# Tuning a minibinder against a Cdc6 C-terminal domain-containing protein

The target is a Cdc6 C-terminal domain-containing protein from Thermococcaceae.

Target sequence: MIEKIIQTLVDWGMVPHRQKTKAETIRTITNMLEAIKHEYDGKLPRWELKHFVQRFSRNSGFSERQIYRYINSLRALGFLDDYVELSTGKHYIVLSKRFGSRMLDLYRKYRAWLEE

Starting binder sequence: SEEKELSLLLQAIVGLKQLIKKVYPGASKKEVGQILFEMFFGGDKAFNALMSKVAKSPELMKAAREFMKEQDEIFGKLLQ

Predicted starting complex, target first:
């Protein structure tokens, strides 16, 4: 299911990509999200980010710079977020439901506009 | 479930895209995507521009009300 949402967002240009590598972009982003979910229990330690980027760069053929750009796109869209564990000060990149929250915010704004 | 939630979010995005295409019928696929991106991240500019065009047309107001009826159903299920 997450692959279908990623495919839709890529198809609509909400994730920057080259047309010739669109299928690989979708696969790589999906695989990164699934890895964070299943291999990192939804929390990627920030100190492991460089190795994570190197892994997915090697596996996809995209440069490390491009992998960082996809991660930043996922942050901007609200599929990933930054988290600081208050008790330890440790930094993580976490799976986020902010994409759905932004859709809800738009819905509420639109509904308020129509009711006036 | 997670699958149901994601399916509902996909339906909501598709509905918004369809409204944007009705308001901007000459917009390319890329331009529609840019409008969607701006609505998510660009503050209120894209939203206000869209609503300004809707408010000027009874036909677009009808489309907007139909869109809202569909969105009410989707978000009603998401918030359960």
């Amino acid at each position: 299911m997450i692959e279908k949402i990623i495919q839709t967002l890529v198809d609509w240009g909400m994730v920057p990509h080259r047309q010739k590598t669109k299928a690989e972009t979708i696969r790589t982003i999906t695989n990164m999200l699934e890895a964070i979910k299943h291999e990192y229990d939804g929390k990627l330690p920030r100190w492991e980010l460089k190795h994570f980027v190197q892994r997915f760069s090697r596996n996809s053929g995209f440069s490390e710079r491009q992998i960082y750009r996809y991660i930043n796109s996922l942050r901007a869209l609200g599929f990933l977020d930054d988290y600081v564990e208050l008790s330890t000060g440790k930094h993580y990149i976490v799976l986020s439901k902010r994409f759905g929250s932004r859709m809800l915010d738009l819905y509420r704004k639109y509904r308020a506009w129509l009711e006036e | 479930s997670e699958e149901k939630e994601l399916s509902l979010l996909l339906q909501a995005i598709v509905g918004l895209k369809q409204l944007i295409k009705k308001v901007y019928p000459g917009a390319s696929k890329k331009e529609v995507g840019q409008i969607l991106f701006e609505m998510f991240f660009g503050g209120d500019k894209a939203f206000n521009a869209l609503m300004s065009k809707v408010a000027k047309s009874p036909e677009l107001m009808k489309a907007a009300r139909e869109f809202m009826k569909e969105q009410d159903e989707i978000f009603g299920k998401l918030l359960q």

All structures and outcomes here are a model's predictions, plausible but untested by experiment.

## 1. Ile13Ala

The starting binder serves as the first reference. Its Ile13, in helix 1, rests against the target's Trp12, Phe99 and Met103, and this variant trims it to alanine.

Predicted affinity is essentially unchanged. Alanine still reaches Trp12 and Met103 but loses Phe99, while binder Leu6 lets go of target Met1. The full bulk of isoleucine seems dispensable, but with nothing gained, the reference stays.

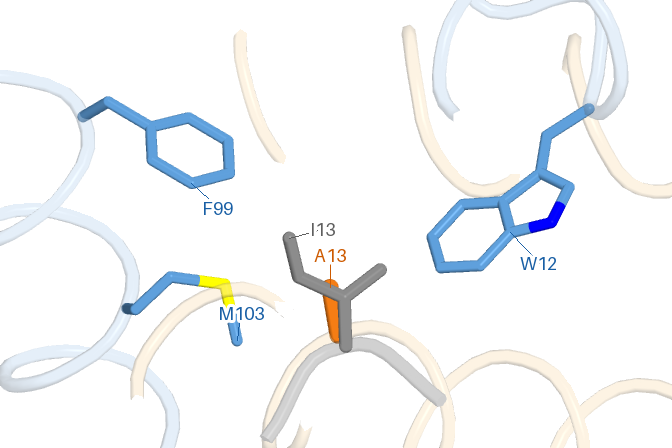
Ile13Ala beside target Trp12, Phe99 and Met103, with the old side chain in gray, the new one in orange and the target's residues in blue. Only one of the repeated predictions is pictured each time, with dashes for its possible hydrogen bonds; some don't hold up in repeat predictions, and the text doesn't count them.

## 2. Glu3Leu

Near the start of the binder's first helix, Glu3 lies against the target's Met1. Leucine replaces its charged side chain with a hydrophobic one.

The variant scores level with the reference and is set aside. Leu3 only grazes Met1, so it probably buries too little surface to benefit from being nonpolar.

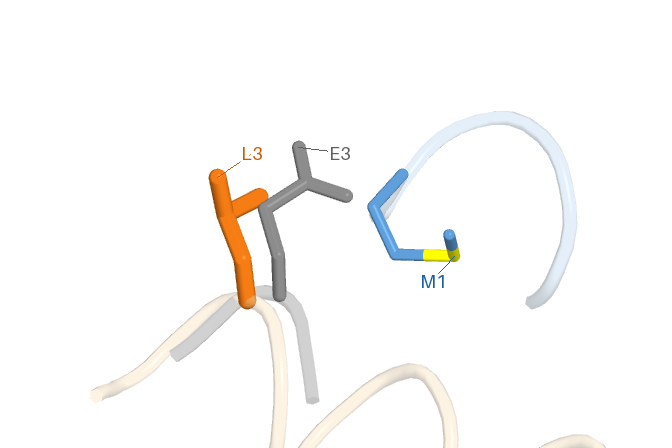
Glu3Leu next to the target's Met1.

## 3. Ala64Tyr

Binder Ala64, in helix 4, has no lasting contact with the target. This swap puts a large aromatic tyrosine in its place.

The predicted effect is neutral, and alanine stays. Tyr64 meets the target's Tyr110, Trp113 and Leu114 and hydrogen-bonds to the backbone of Tyr110. These contacts look useful, and they do not explain the lack of a gain.

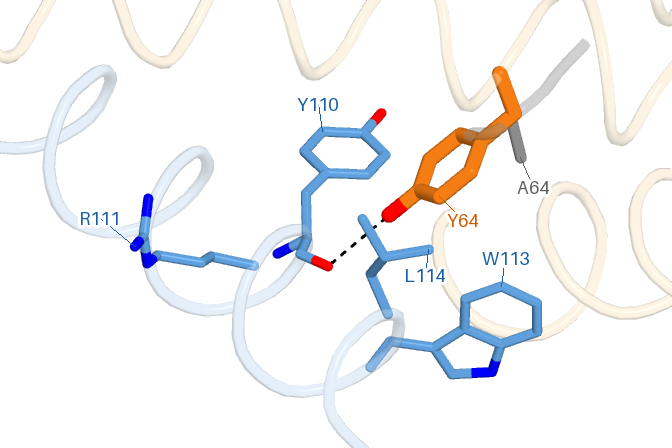
Ala64Tyr with target Tyr110, Arg111, Trp113 and Leu114.

## 4. Gly43Glu

Gly43 sits in a binder loop, where it just brushes the target's Lys109. Glutamate adds a negatively charged side chain.

Predicted affinity holds steady, so the swap is dropped. Glu43 forms no persistent contact with the target. An acid near a lysine can make a salt bridge, but proximity alone does not ensure one.

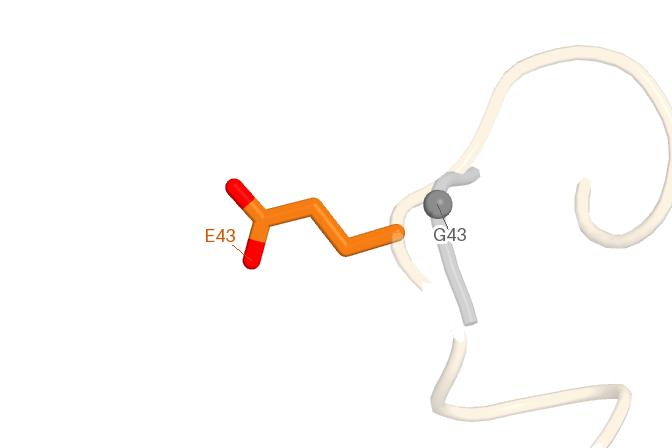
Gly43Glu, with no target residue near enough to be drawn.

## 5. Asp72Ser

In helix 4, binder Asp72 hydrogen-bonds to the target's Tyr107 and forms a salt bridge with its Arg111. Here it becomes serine, which is smaller and uncharged.

This variant scores far below the reference and is discarded. The model cannot place it reliably on the target, so its contacts are unknown. One possibility is that serine is too short to engage Tyr107 and offers nothing in place of aspartate's interactions.

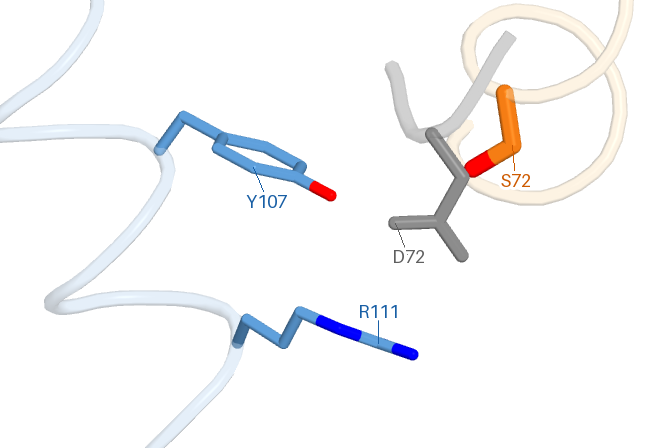
Asp72Ser, with the variant laid onto the reference's pose beside target Tyr107 and Arg111.

## 6. Leu10His

The binder's Leu10, in helix 1, touches the target's Thr8. The swap introduces histidine, whose ring can donate or accept hydrogen bonds.

Predicted affinity increases, and this variant becomes the reference. His10 hydrogen-bonds to Thr8 and lies against target Lys4 and Ile5. A polar ring plausibly suits this mix of hydroxyl and hydrocarbon groups, though the benefit may depend on the surrounding binder sequence.

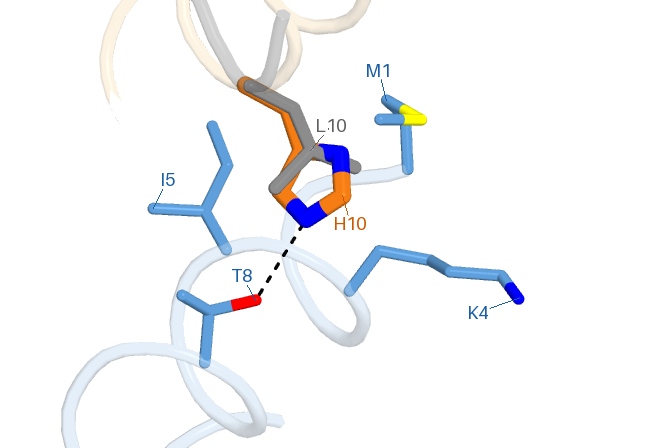
Leu10His among the target's Met1, Lys4, Ile5 and Thr8.

## 7. Phe75Val

Phe75, in the binder's fourth helix, covers the target's Met103, Leu104 and Tyr107. Valine keeps the position hydrophobic with a much smaller side chain.

The predicted effect is negative, so phenylalanine remains. Val75 touches Leu104 and Tyr107 but misses Met103, and binder Leu79 loses its own contact with Leu104. The broad ring probably covers this patch in a way that a small branched group cannot.

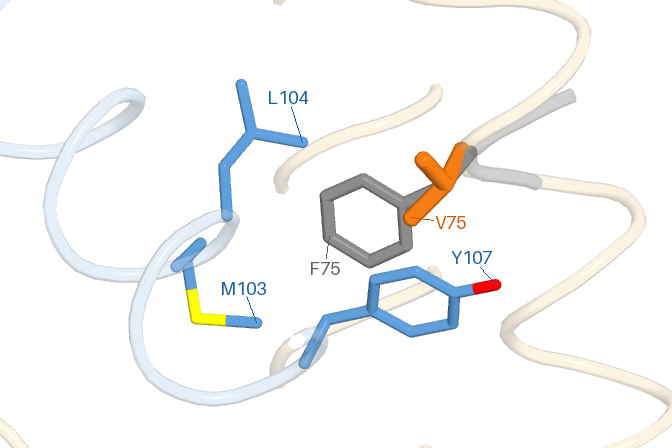
Phe75Val opposite target Met103, Leu104 and Tyr107.

## 8. Phe75Leu

The same binder phenylalanine, seated against target Met103, Leu104 and Tyr107, now becomes leucine, which reaches farther than valine.

Predicted affinity decreases sharply, and Phe75 is again retained. Leu75 keeps the same partners. Elsewhere, binder Ala12 and Leu16 pick up Met103 as Ile13 loses it, and binder Gly33 forms a backbone-to-backbone hydrogen bond with target Trp12.

These contacts do not explain the size of the drop. Together, the two swaps suggest that the flat aromatic shape matters beyond hydrophobicity alone.

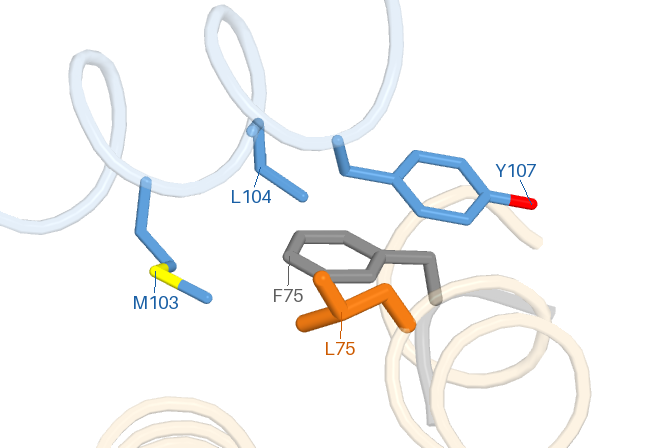
Phe75Leu facing the target's Met103, Leu104 and Tyr107.

## 9. Phe40Leu

In helix 2, binder Phe40 sits among the target's Phe99, Met103 and Leu106, with a backbone hydrogen bond to target Arg102. It too is exchanged for leucine.

The variant scores far above the reference and replaces it, carrying His10 along. Leu40 preserves those interactions and also nestles against Arg102. Binder Leu16 now reaches Met103, and binder Phe41 reaches Phe99. The likely reason is fit: leucine fills this hydrophobic site while letting its neighbors settle closer.

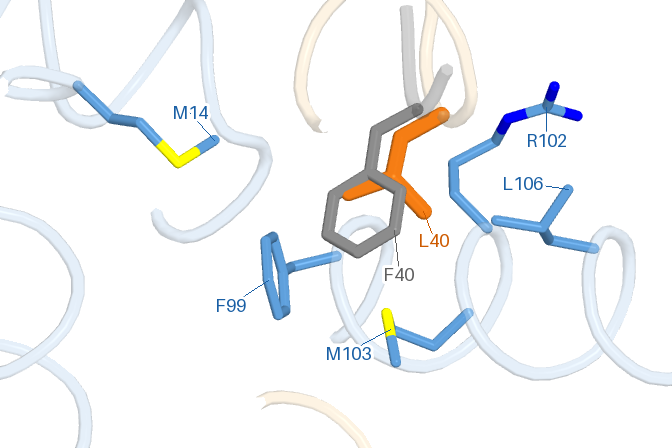
Phe40Leu with target Met14, Phe99, Arg102, Met103 and Leu106.

## 10. Leu40Val

The binder's new Leu40 contacts target Phe99, Arg102, Met103 and Leu106. Valine shortens it by one carbon.

Predicted affinity decreases, and leucine is kept. Val40 holds on to Arg102, including the backbone hydrogen bond, and to Met103, but falls short of Phe99 and Leu106. Binder Leu9 and Leu16 also lose Met103. The site appears to prefer an intermediate size, with phenylalanine too bulky and valine too small.

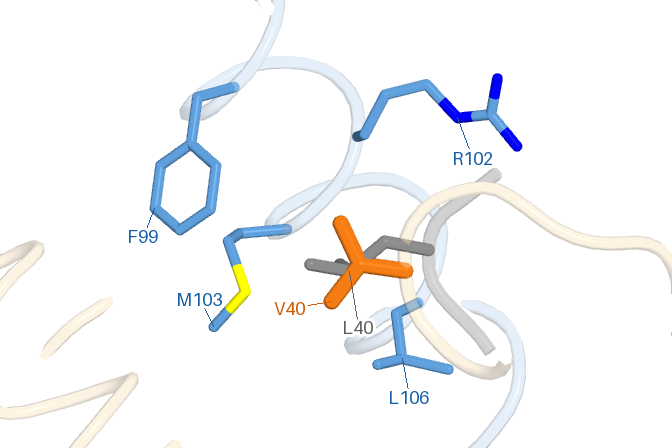
Leu40Val beside target Phe99, Arg102, Met103 and Leu106.

## 11. Leu6Val

Leu6, in binder helix 1, leans on Met1, Ile2 and Ile5 at the start of the target chain. It receives the same shortening to valine.

Here the predicted effect is negligible, and the reference stands. Val6 keeps Met1 and Ile5 but loses Ile2, while binder Ile13 gains contact with Ile5. That trade may roughly balance out.

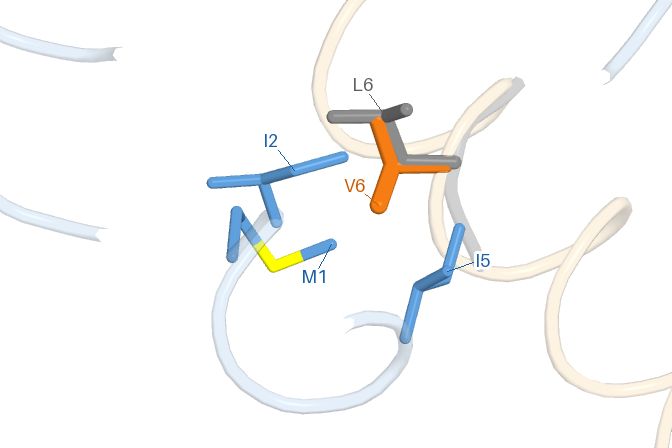
Leu6Val near the target's Met1, Ile2 and Ile5.

## 12. Phe47Tyr

From helix 3, binder Phe47 presses against the target's Lys109, Tyr110 and Trp113. Tyrosine adds a hydroxyl to the ring.

The variant scores about the same as the reference and is not carried forward. Tyr47 hydrogen-bonds to the backbone of Lys109 and contacts target Leu106, Lys109 and Tyr110, but no longer Trp113. The new interactions may only compensate for the lost aromatic contact.

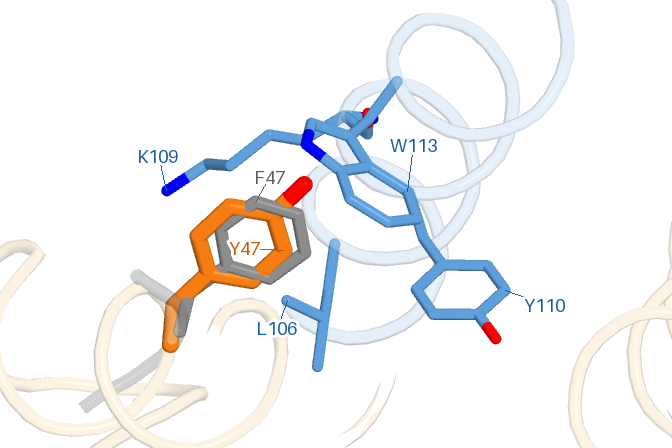
Phe47Tyr with target Leu106, Lys109, Tyr110 and Trp113.

## 13. Ile13Val

In the current reference, binder Ile13 touches the target's Phe99 and Met103. Valine retains its branching but is one carbon smaller.

Predicted affinity neither rises nor falls appreciably, so isoleucine stays. Val13 reaches the same residues, although binder Phe41 loses Phe99. As with the earlier alanine, this position seems tolerant of a smaller nonpolar side chain.

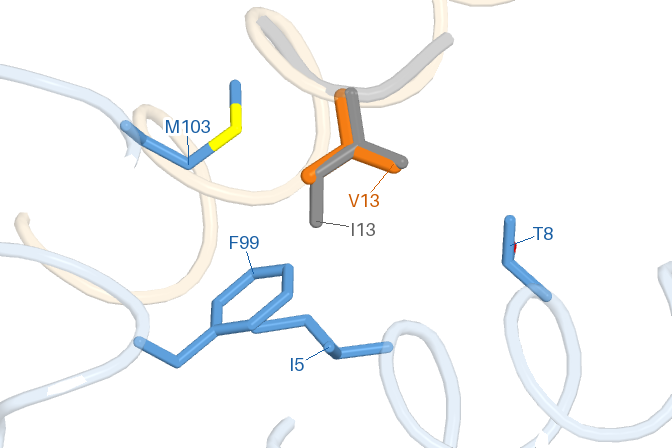
Ile13Val amid target Ile5, Thr8, Phe99 and Met103.

## 14. Leu6Glu

This variant returns to binder Leu6, which lies against target Met1, Ile2 and Ile5, and substitutes a charged glutamate.

It scores on a par with the reference, which keeps leucine. Glu6 touches Met1 and Ile2 and hydrogen-bonds to the Ile2 backbone. Binder Ile13 takes up Ile5, while binder Met68 loses target Tyr107 and Tyr110. Accessible backbone at the end of the target chain may help accommodate a charge beside these hydrophobic residues.

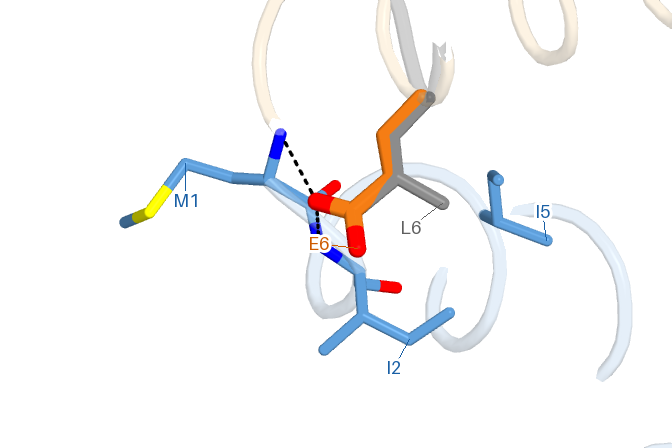
Leu6Glu alongside target Met1, Ile2 and Ile5.

## 15. Arg65Tyr

Arg65, in binder helix 4, makes only glancing contact with the target's Leu114. It is replaced by tyrosine.

The predicted effect is again neutral, and the swap is left behind. Tyr65 rests on Leu114 and hydrogen-bonds to its backbone, while binder Met68 loses target Tyr107. As at position 64, extra contact near this end of the target seems to add little overall.

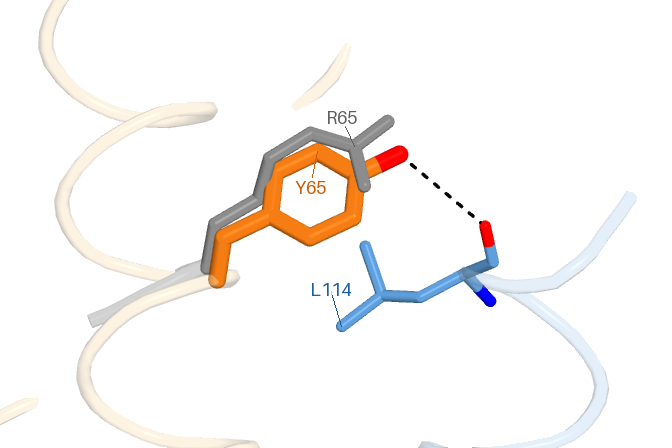
Arg65Tyr next to the target's Leu114.

## 16. Asp72Met

Binder Asp72 now lies against target Tyr107 as well as hydrogen-bonding to it, and still pairs with target Arg111. This time it becomes methionine, which is long, flexible and nonpolar.

Predicted affinity stays about where it was, and aspartate is retained. Met72 makes neither polar interaction but remains against Tyr107. The salt bridge therefore looks replaceable. The contrast with serine suggests that reaching Tyr107 is what counts, although serine was tried in an earlier reference.

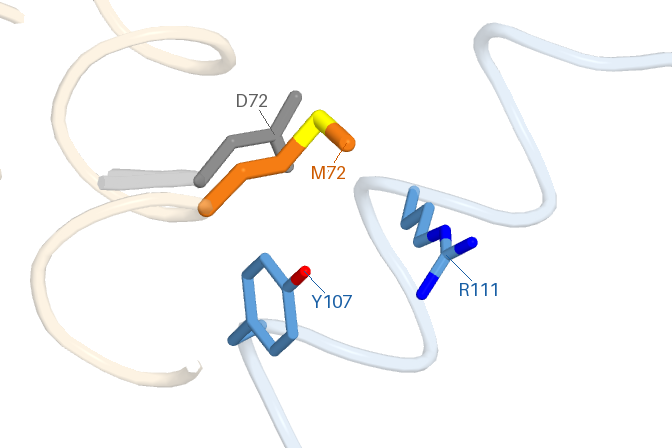
Asp72Met with target Tyr107 and Arg111.

## 17. Lys17Leu

In the binder's first helix, Lys17 lies along the target's Trp12. Leucine removes the positive charge and presents a branched hydrocarbon instead.

The predicted effect is positive, and Leu17 joins His10 and Leu40 in a new reference. Leucine keeps the Trp12 contact, and its nonpolar surface probably suits the indole ring better. Other shifts may contribute: binder His10 gains a hydrogen bond to the backbone of target Lys4, and binder Ile13 and Leu16 reach target Ile5 and Leu106, respectively. Binder Phe37 loses target Met14.

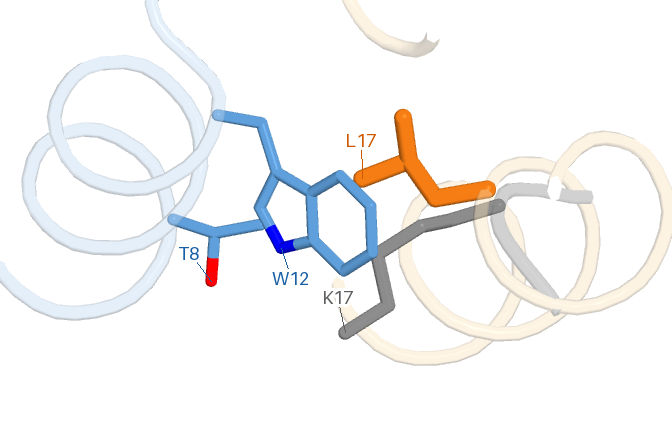
Lys17Leu beside the target's Thr8 and Trp12.

## 18. Gln34Lys

Gln34, in binder helix 2, has no consistent partner on the target. Lysine gives the position a positive charge.

The variant scores even with the reference, so glutamine stays. Lys34 finds no regular partner either, which probably explains why the charge matters so little. Binder Leu16 loses target Leu106 at no apparent cost.

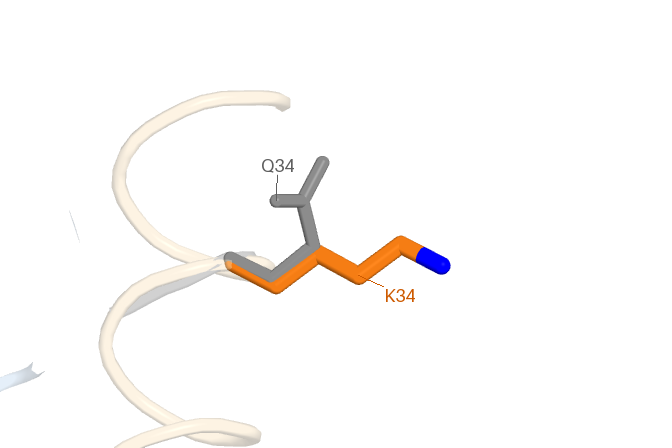
Gln34Lys, with no target residue close enough to show.

## 19. His10Leu

Binder His10 contacts target Lys4 and Ile5 and hydrogen-bonds to target Thr8 and the Lys4 backbone. This swap restores the starting leucine.

Predicted affinity is about the same, and histidine remains. Leu10 touches Lys4 and Ile5 without the hydrogen bonds, while binder Leu9 loses target Gly100 and binder Ile13 loses Ile5. The contacts do not explain why undoing an earlier gain costs so little. With Leu17 and Leu40 in place, the binder may depend less on histidine.

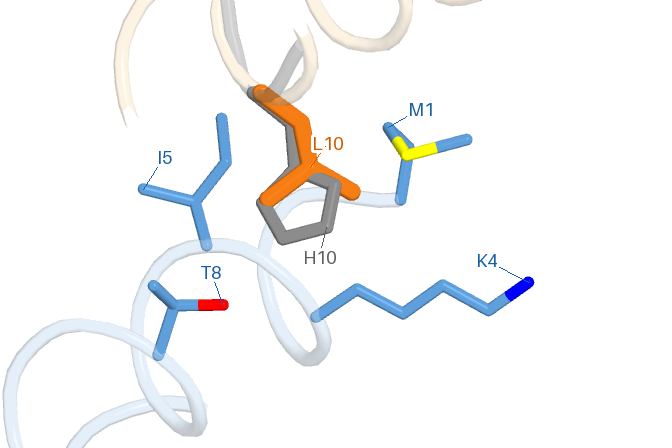
His10Leu among target Met1, Lys4, Ile5 and Thr8.

## The best design

The best design overall is variant 17, which combines Leu10His, Lys17Leu and Phe40Leu. It scores far above the starting binder, and its interface is predicted with confidence.

Final binder sequence: SEEKELSLLHQAIVGLLQLIKKVYPGASKKEVGQILFEMLFGGDKAFNALMSKVAKSPELMKAAREFMKEQDEIFGKLLQ

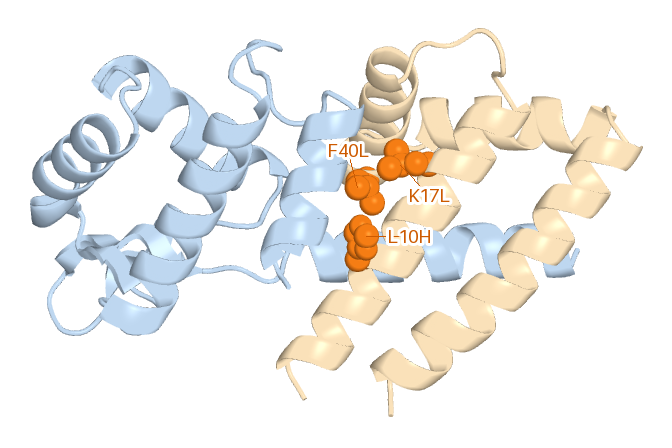
The whole final complex, with the target in pale blue, the binder in pale orange and the side chains that differ from the start as orange spheres.

## What this target wants from a binder

The predictions favor well-fitted hydrophobic side chains along the target helix bearing Phe99, Met103, Leu106 and Tyr107. Binder position 40 does best with leucine, ahead of both phenylalanine and valine, while position 75 prefers phenylalanine to either aliphatic replacement. At binder position 72, they favor a side chain that engages target Tyr107, either aspartate with its polar bonds or methionine through nonpolar contact.

Near the start of the target chain, leucine is favored over lysine at binder position 17, against target Trp12. Histidine at position 10 suits target Thr8, though its advantage disappears in the final sequence. Binder positions 6, 13 and 47 contact the target but tolerate the swaps tried.

The changes to avoid, by these predictions, are shrinking binder position 40 to valine, cutting position 72 down to serine and removing the ring at 75. Adding tyrosines at 64 or 65, or charges at 34 or 43 that find no partner, brings no gain in predicted affinity.